User: The site has a tryptophan in one of its loops, with strands nearby. The target is a 5-hydroxyisourate hydrolase from Pseudomonadota: MAGLTVHVLDIMNGIPGGGMRIDFLRLDGTDKFHLKTLFTNAEGRTDEPVLTSSDMMSGTFELMFHVKDYFRRGGTDATFFELVPVRFKIVSTHVHHHVPLVVAPWGYQSYMGT

The starting design is a 66-residue minibinder: MSLKELLERFQKLLQYLPDKDYKLNIENNDELKEIFEKMEELAEKGKKEEFKKYLLKAAKEIFKNI

Predicted structure:
């Protein structure tokens, strides 16, 4: 089933990254248009997909993960990353897009997941 | 942090993926085994910066096919 989903894994604490703010934006040239703000649930996912199959659209998008605030609320002084942007393109609206974030205060990785 | 604790941390994270039956096995992965053993050594010696780098390296190896 098509859709856009995310999953945050907090590798410093060995838990899902729950309660993290994510801003979802569409880019058009140099302009950024905020589409929605979501928060991860206790499993490090969002309760609803970022985009449902019916809301899928082609274009260039960015997920902005509020990693510093997440780690600070968990009692960690995150000093390096403020925000983690993950910018990607959706071409086929019939394909599921999954964007994991494996994150610590000092490093992260994101990739096209399954 | 001990090797056992490190393995339990990553195994716990794997349980939140769709294939919750995924089981971490480092016995057949010499590179990953060496990474975890190094992390245990670095943690015991208090080498925080190098430990952080190896934690990310372990995560890359574990999650690269997920």

How should I read the results of editing it?

Advisor: All structures and binding outcomes here come from computation, and none is measured. Each candidate edits the binder and is compared with the template, the best design so far.

User: Does predicted binding survive Lys60Val intact?

Advisor: No, it weakens. Lys60, in the binder's third helix, rests against target Gln109. A shorter valine may lose that contact, but the candidate cannot be placed reliably, so the starting design stays.

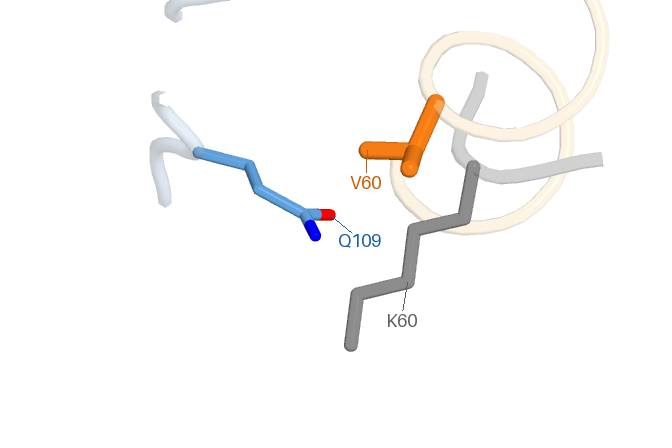
Lys60Val near Gln109, with the old side chain gray, the new one orange and target residues blue. Only one of the repeated predictions is pictured each time, with dashes for its possible hydrogen bonds; a bond that most other predictions lack is treated as absent in the text.

User: Are Leu17Tyr and Lys52Arg likely to strengthen binding?

Advisor: Yes, the prediction improves. Binder Leu17, in a loop, only grazes the target, whereas the larger tyrosine settles against target His7 and Leu9. Arg52 keeps lysine's contact and backbone hydrogen bond with target Trp106, and binder Asn65 gains a backbone bond to target Thr114. The ring plausibly helps, though neither edit is isolated. Both enter the template.

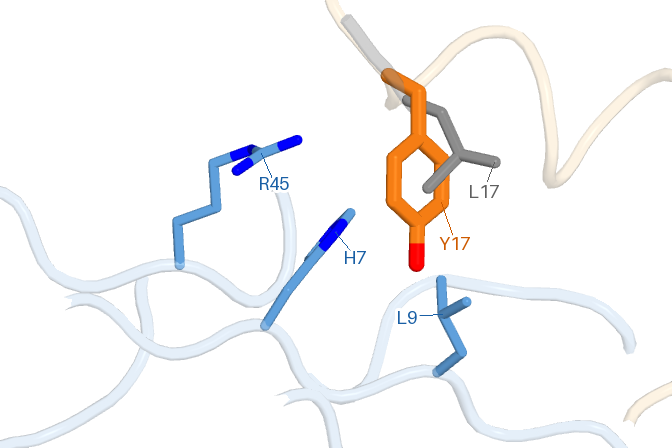
Leu17Tyr with target His7, Leu9 and Arg45.

User: Would Leu55Gln with Phe63Leu tighten or loosen the modelled grip?

Advisor: Loosen it greatly. In the third helix, Leu55 meets target Ile11 and Trp106, while Phe63 covers target Leu9 and Val102. No dependable pose emerges, perhaps because a polar amide and a smaller side chain cover these nonpolar surfaces poorly.

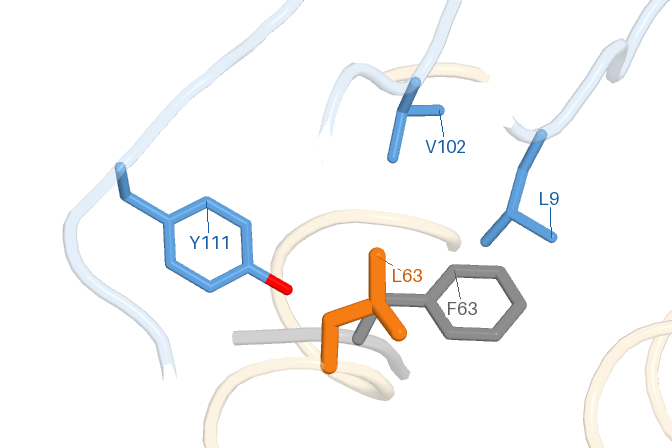
Phe63Leu with target Leu9, Val102 and Tyr111.

User: Do Tyr17Leu and Arg52Val sacrifice predicted strength?

Advisor: Yes, a great deal, and the pose becomes uncertain. They remove the ring beside target His7 and Leu9 and the long side chain along target Trp106. Lost reach at either position could be responsible.

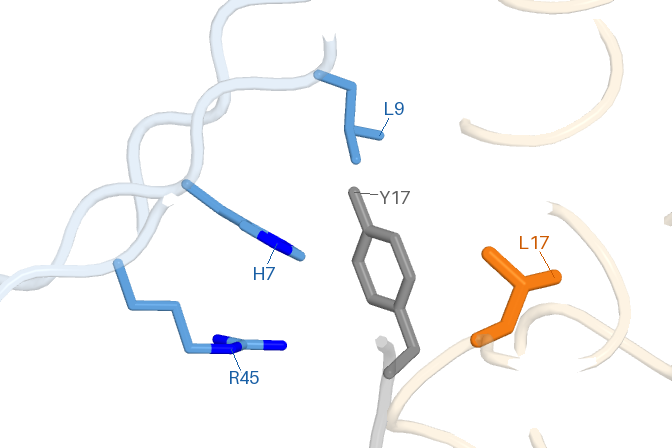
Tyr17Leu laid onto the earlier pose, with target His7, Leu9 and Arg45.

User: Does computed binding survive Leu13Pro, Arg52Leu and Lys64Arg?

Advisor: No, it weakens sharply, with no reliable placement. Binder Leu13 lies against target Ile11, Gly14 and Ile15, and proline, lacking a backbone NH, may disrupt its helix, the first. The other edits alter the contact with target Trp106 and a glancing one with target Tyr111, so the cause is not isolated.

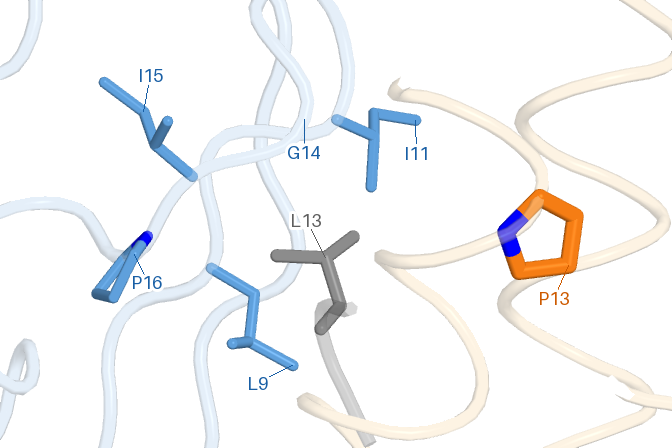
Leu13Pro laid onto the earlier pose, with target Leu9, Ile11, Gly14, Ile15 and Pro16.

User: Are Arg9Gln and Tyr17Asn likely to strengthen binding?

Advisor: No, the prediction is far weaker and the pose unresolved. Arg9, in the binder's first helix, hydrogen-bonds to the backbone of target Ile11 and Met12. Glutamine may fall short of them, and asparagine cannot offer tyrosine's broad face to target His7 and Leu9.

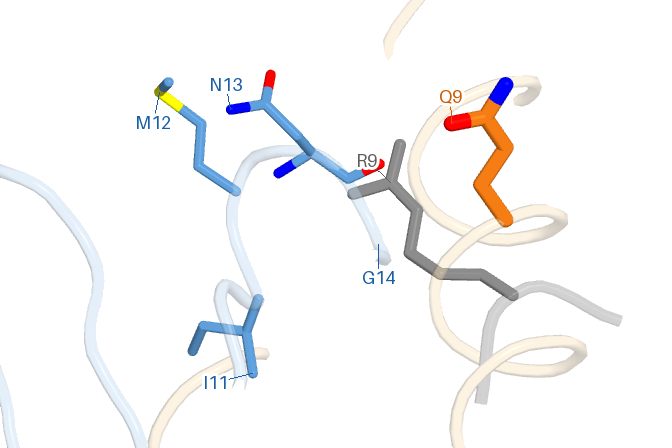
Arg9Gln laid onto the earlier pose, with target Ile11, Met12, Asn13 and Gly14.

User: Would Leu14Val tighten or loosen the predicted grip?

Advisor: Loosen it, leaving the placement in doubt. Binder Leu14 has no lasting target contact, so contacts do not explain this. Valine suits helices less well and might unsettle the first one.

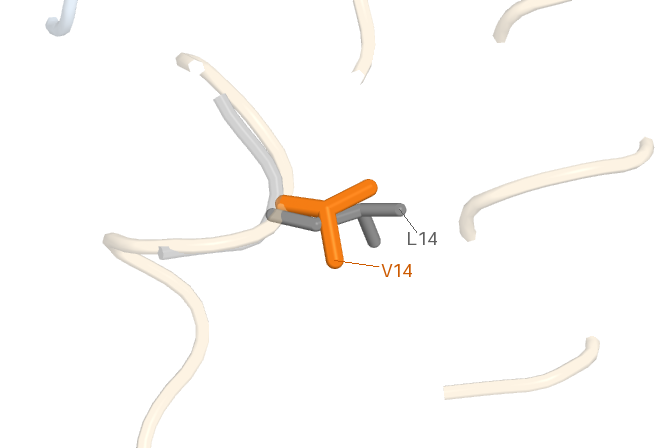
Leu14Val, with no target residue close enough to draw.

User: Do Leu13Phe and Tyr16Gln sacrifice modelled strength?

Advisor: Yes, heavily, and no trustworthy pose remains. Binder Tyr16 lies against target Pro16 and Glu43, with a backbone hydrogen bond to target Arg45. Glutamine gives up a ring well suited to proline, while phenylalanine may crowd the space beside target Gly14.

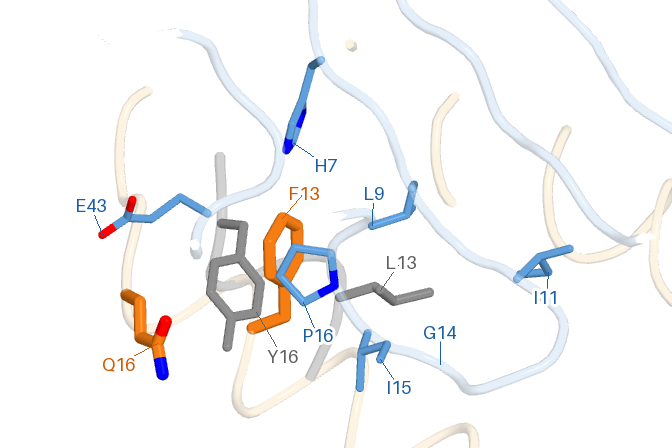
Leu13Phe and Tyr16Gln with target residues including Gly14, Ile15, Pro16 and Glu43.

User: Does predicted binding survive Leu13Phe with Lys64Phe?

Advisor: No, it weakens, again without a clear pose. Binder Lys64, in a loop, only brushes target Tyr111. Both candidates carrying Phe13 lose, which fits a leucine-sized space by target Ile11 and Ile15, although each carries another edit.

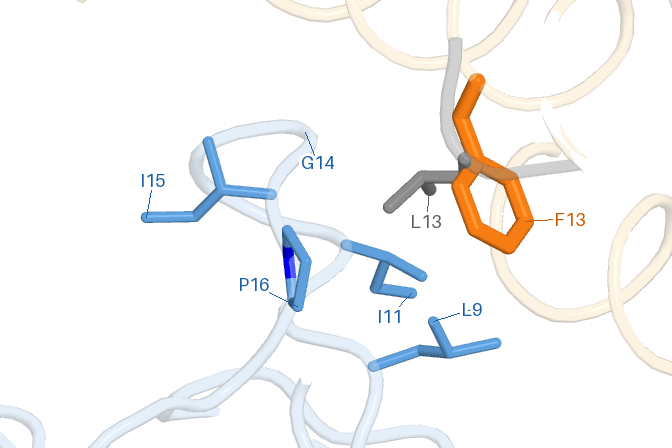
Leu13Phe laid onto the earlier pose, with target Leu9, Ile11, Gly14, Ile15 and Pro16.

User: Is Leu56Glu likely to strengthen binding?

Advisor: No, it is predicted to weaken it severely. Leu56, in the third helix, nestles against target Ile11, Trp106 and Gly107. Burying a carboxylate on that largely nonpolar surface would be costly, which may be why no firm pose appears.

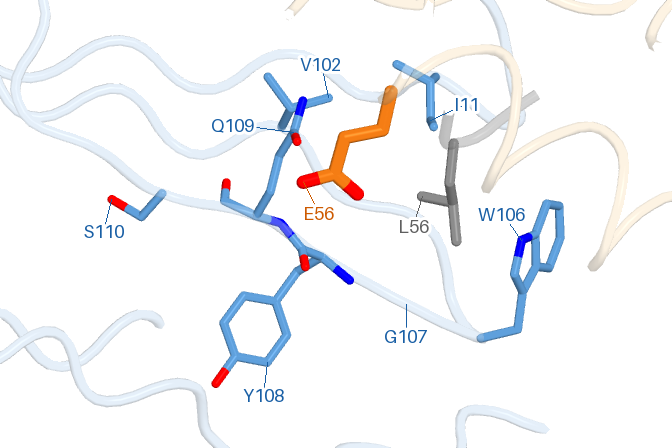
Leu56Glu laid onto the earlier pose, with target residues including Ile11, Val102, Trp106 and Gly107.

User: Would Leu55Ile, Lys60Gln and Phe63Tyr tighten or loosen the computed grip?

Advisor: Loosen it greatly, with the pose uncertain. Isoleucine changes the shape facing target Ile11 and Trp106, glutamine removes the charge near target Gln109, and tyrosine brings a hydroxyl toward target Leu9 and Val102. Any of them could be the poor fit. The template still carries only Leu17Tyr and Lys52Arg.

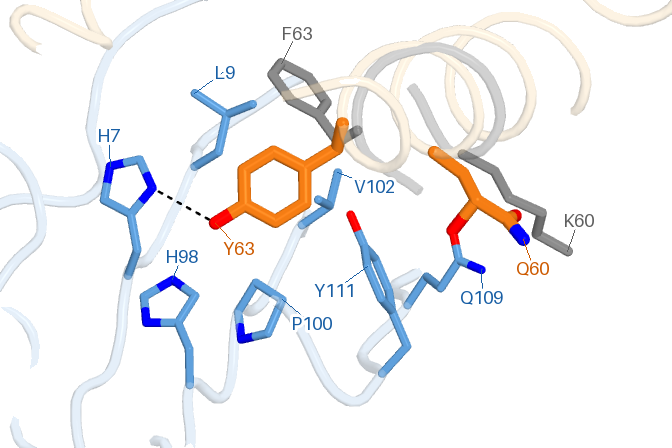
Phe63Tyr and Lys60Gln with target residues including Leu9, Val102, Gln109 and Tyr111.

User: Does Tyr22Asp sacrifice predicted strength?

Advisor: No, strength improves, and the edit joins the template. Neither residue at this binder loop position holds a target contact, but the pose shifts. Binder Leu6 gains target Met12, and binder Arg9 leaves target Ile11 and Gly14 to hydrogen-bond with target Asn13. Binder Tyr16 loses its backbone bond to target Arg45. The benefit seems indirect.

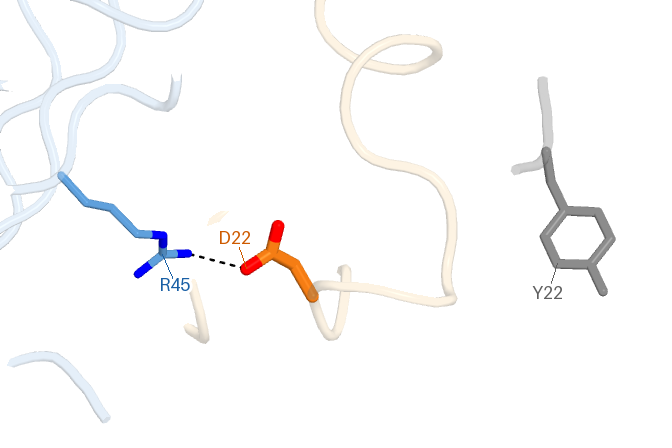
Tyr22Asp near target Arg45, with the old binder laid onto the new pose.

User: Does modelled binding survive Glu41Asp, Leu55His and Lys60Val?

Advisor: Yes, and it improves, so all are kept. Val60 retains target Gln109 and Tyr111 and adds target Val102, a natural nonpolar partner. His55 keeps target Ile11 but loses target Trp106, and binder Ile66 loses a backbone bond to target His7. Position 41, in the second helix, stays off the interface. Lys60Val loses when made alone in the starting design, so its value may depend on the shifted pose or the other edits.

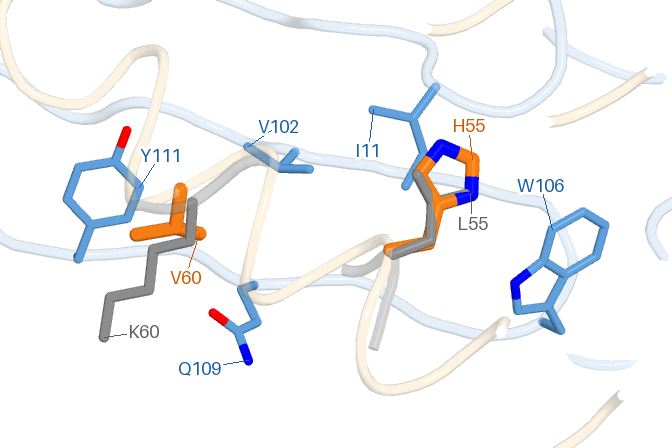
Lys60Val and Leu55His with target Ile11, Val102, Trp106, Gln109 and Tyr111.

User: Are Tyr17Trp and Leu56Gln likely to strengthen binding?

Advisor: No, predicted binding drops steeply, and the placement is unreliable. Binder Tyr17 now hydrogen-bonds to target His7, which bulkier tryptophan may not reproduce. Binder Leu56 spans target Ile11, Val102 and Gly107 through Gln109. Glutamine, like glutamate, would put polar atoms into that patch.

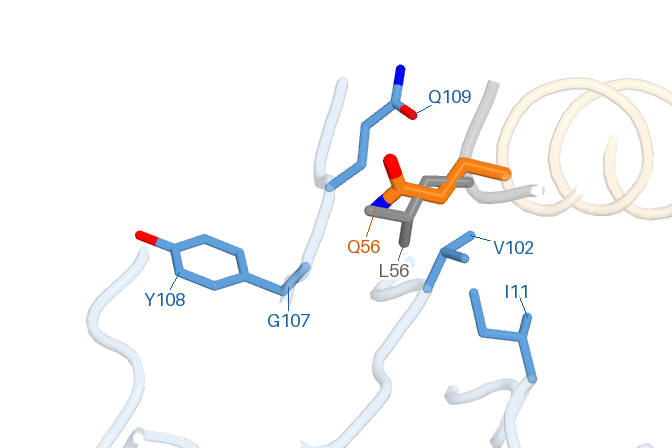
Leu56Gln with target Ile11, Val102, Gly107, Tyr108 and Gln109.

User: Would Tyr17Leu with Val60Lys tighten or loosen the predicted grip?

Advisor: Loosen it greatly, with no settled pose. Restoring these starting residues removes the hydroxyl by target His7 and the compact side chain against target Val102. The current pose may rely on either or both.

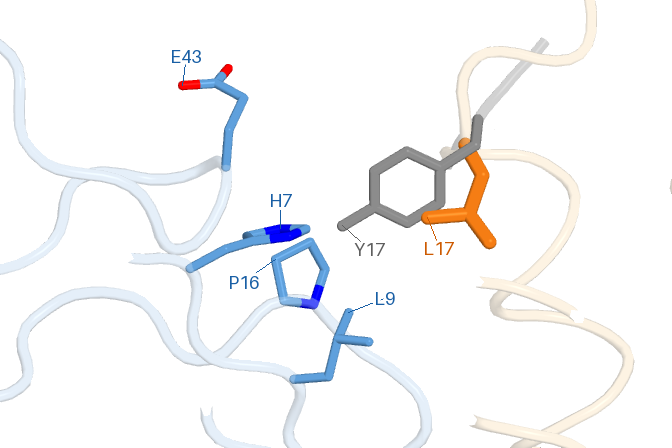
Tyr17Leu laid onto the earlier pose, with target His7, Leu9, Pro16 and Glu43.

User: Do Arg9Lys, Lys12His and Tyr17Ile sacrifice computed strength?

Advisor: Yes, a large amount. Binder Lys9 still touches target Asn13 but loses the hydrogen bond, and binder His12, like lysine, only skims target Gly14. Binder Ile17 loses target His7 and Leu9 altogether. The losses at 9 and 17 are the likely causes, and the template stays.

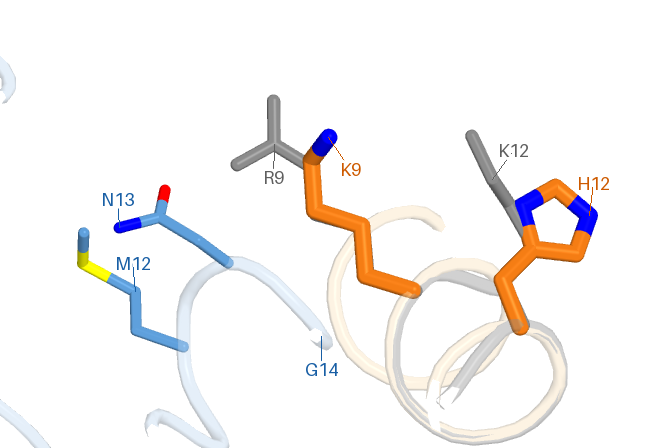
Arg9Lys and Lys12His with target Met12, Asn13 and Gly14.

User: Does predicted binding survive Glu49Asp and Ile66Val?

Advisor: Yes, and it improves, so both are kept. Position 49, in the third helix, has no steady contact either way. The binder's terminal Ile66 only brushes target His7, Arg45 and His98, whereas Val66 makes a backbone hydrogen bond to target Arg45. The smaller side chain may let the tail settle closer, though the edits are not separated.

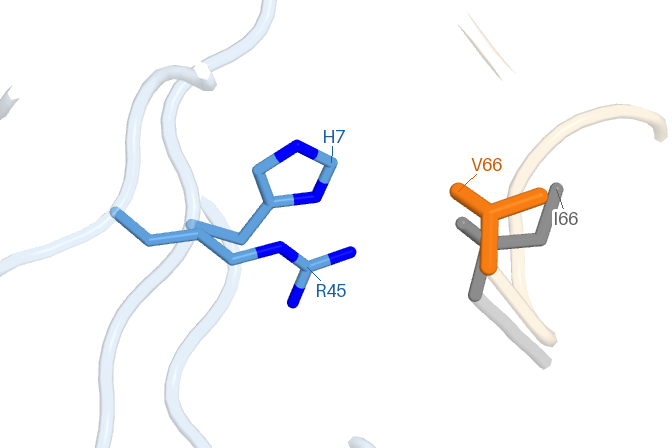
Ile66Val with target His7 and Arg45.

User: Which design is best overall?

Advisor: This last one, with a confidently modelled interface and far better predicted binding than the start. It carries Leu17Tyr, Tyr22Asp, Glu41Asp, Glu49Asp, Lys52Arg, Leu55His, Lys60Val and Ile66Val: MSLKELLERFQKLLQYYPDKDDKLNIENNDELKEIFEKMEDLAEKGKKDEFRKYHLKAAVEIFKNV

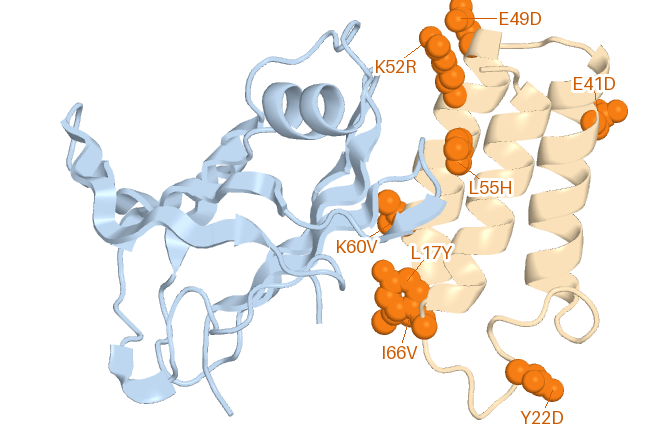
The final complex, with the target pale blue, the binder pale orange and side chains that differ from the start as orange spheres.

User: What does this target want from a binder?

Advisor: The predictions favor nonpolar cover for target Leu9, Ile11, Ile15 and Val102, supplied by binder Leu13, Leu56, Ala59, Phe63 and, in the final setting, Val60. They favor tyrosine at binder 16 against target Pro16, and at 17, where the ring meets target Leu9 and the hydroxyl can reach target His7. Binder Leu6 and the long Arg52 rest against target Trp106.

Hydrogen bonds complete the modelled interface: binder Arg9 to target Asn13, binder His55 to the backbone of target Ile11, and a backbone bond between binder Val66 and target Arg45.

The clearest things to avoid are glutamate at binder 56 and valine at 14, each unfavorable alone. With less certainty, since the edits come in groups, the predictions also disfavor glutamine at 56, proline or phenylalanine at 13, shorter side chains at 9 and 52, and replacing Tyr16, Tyr17 or Phe63.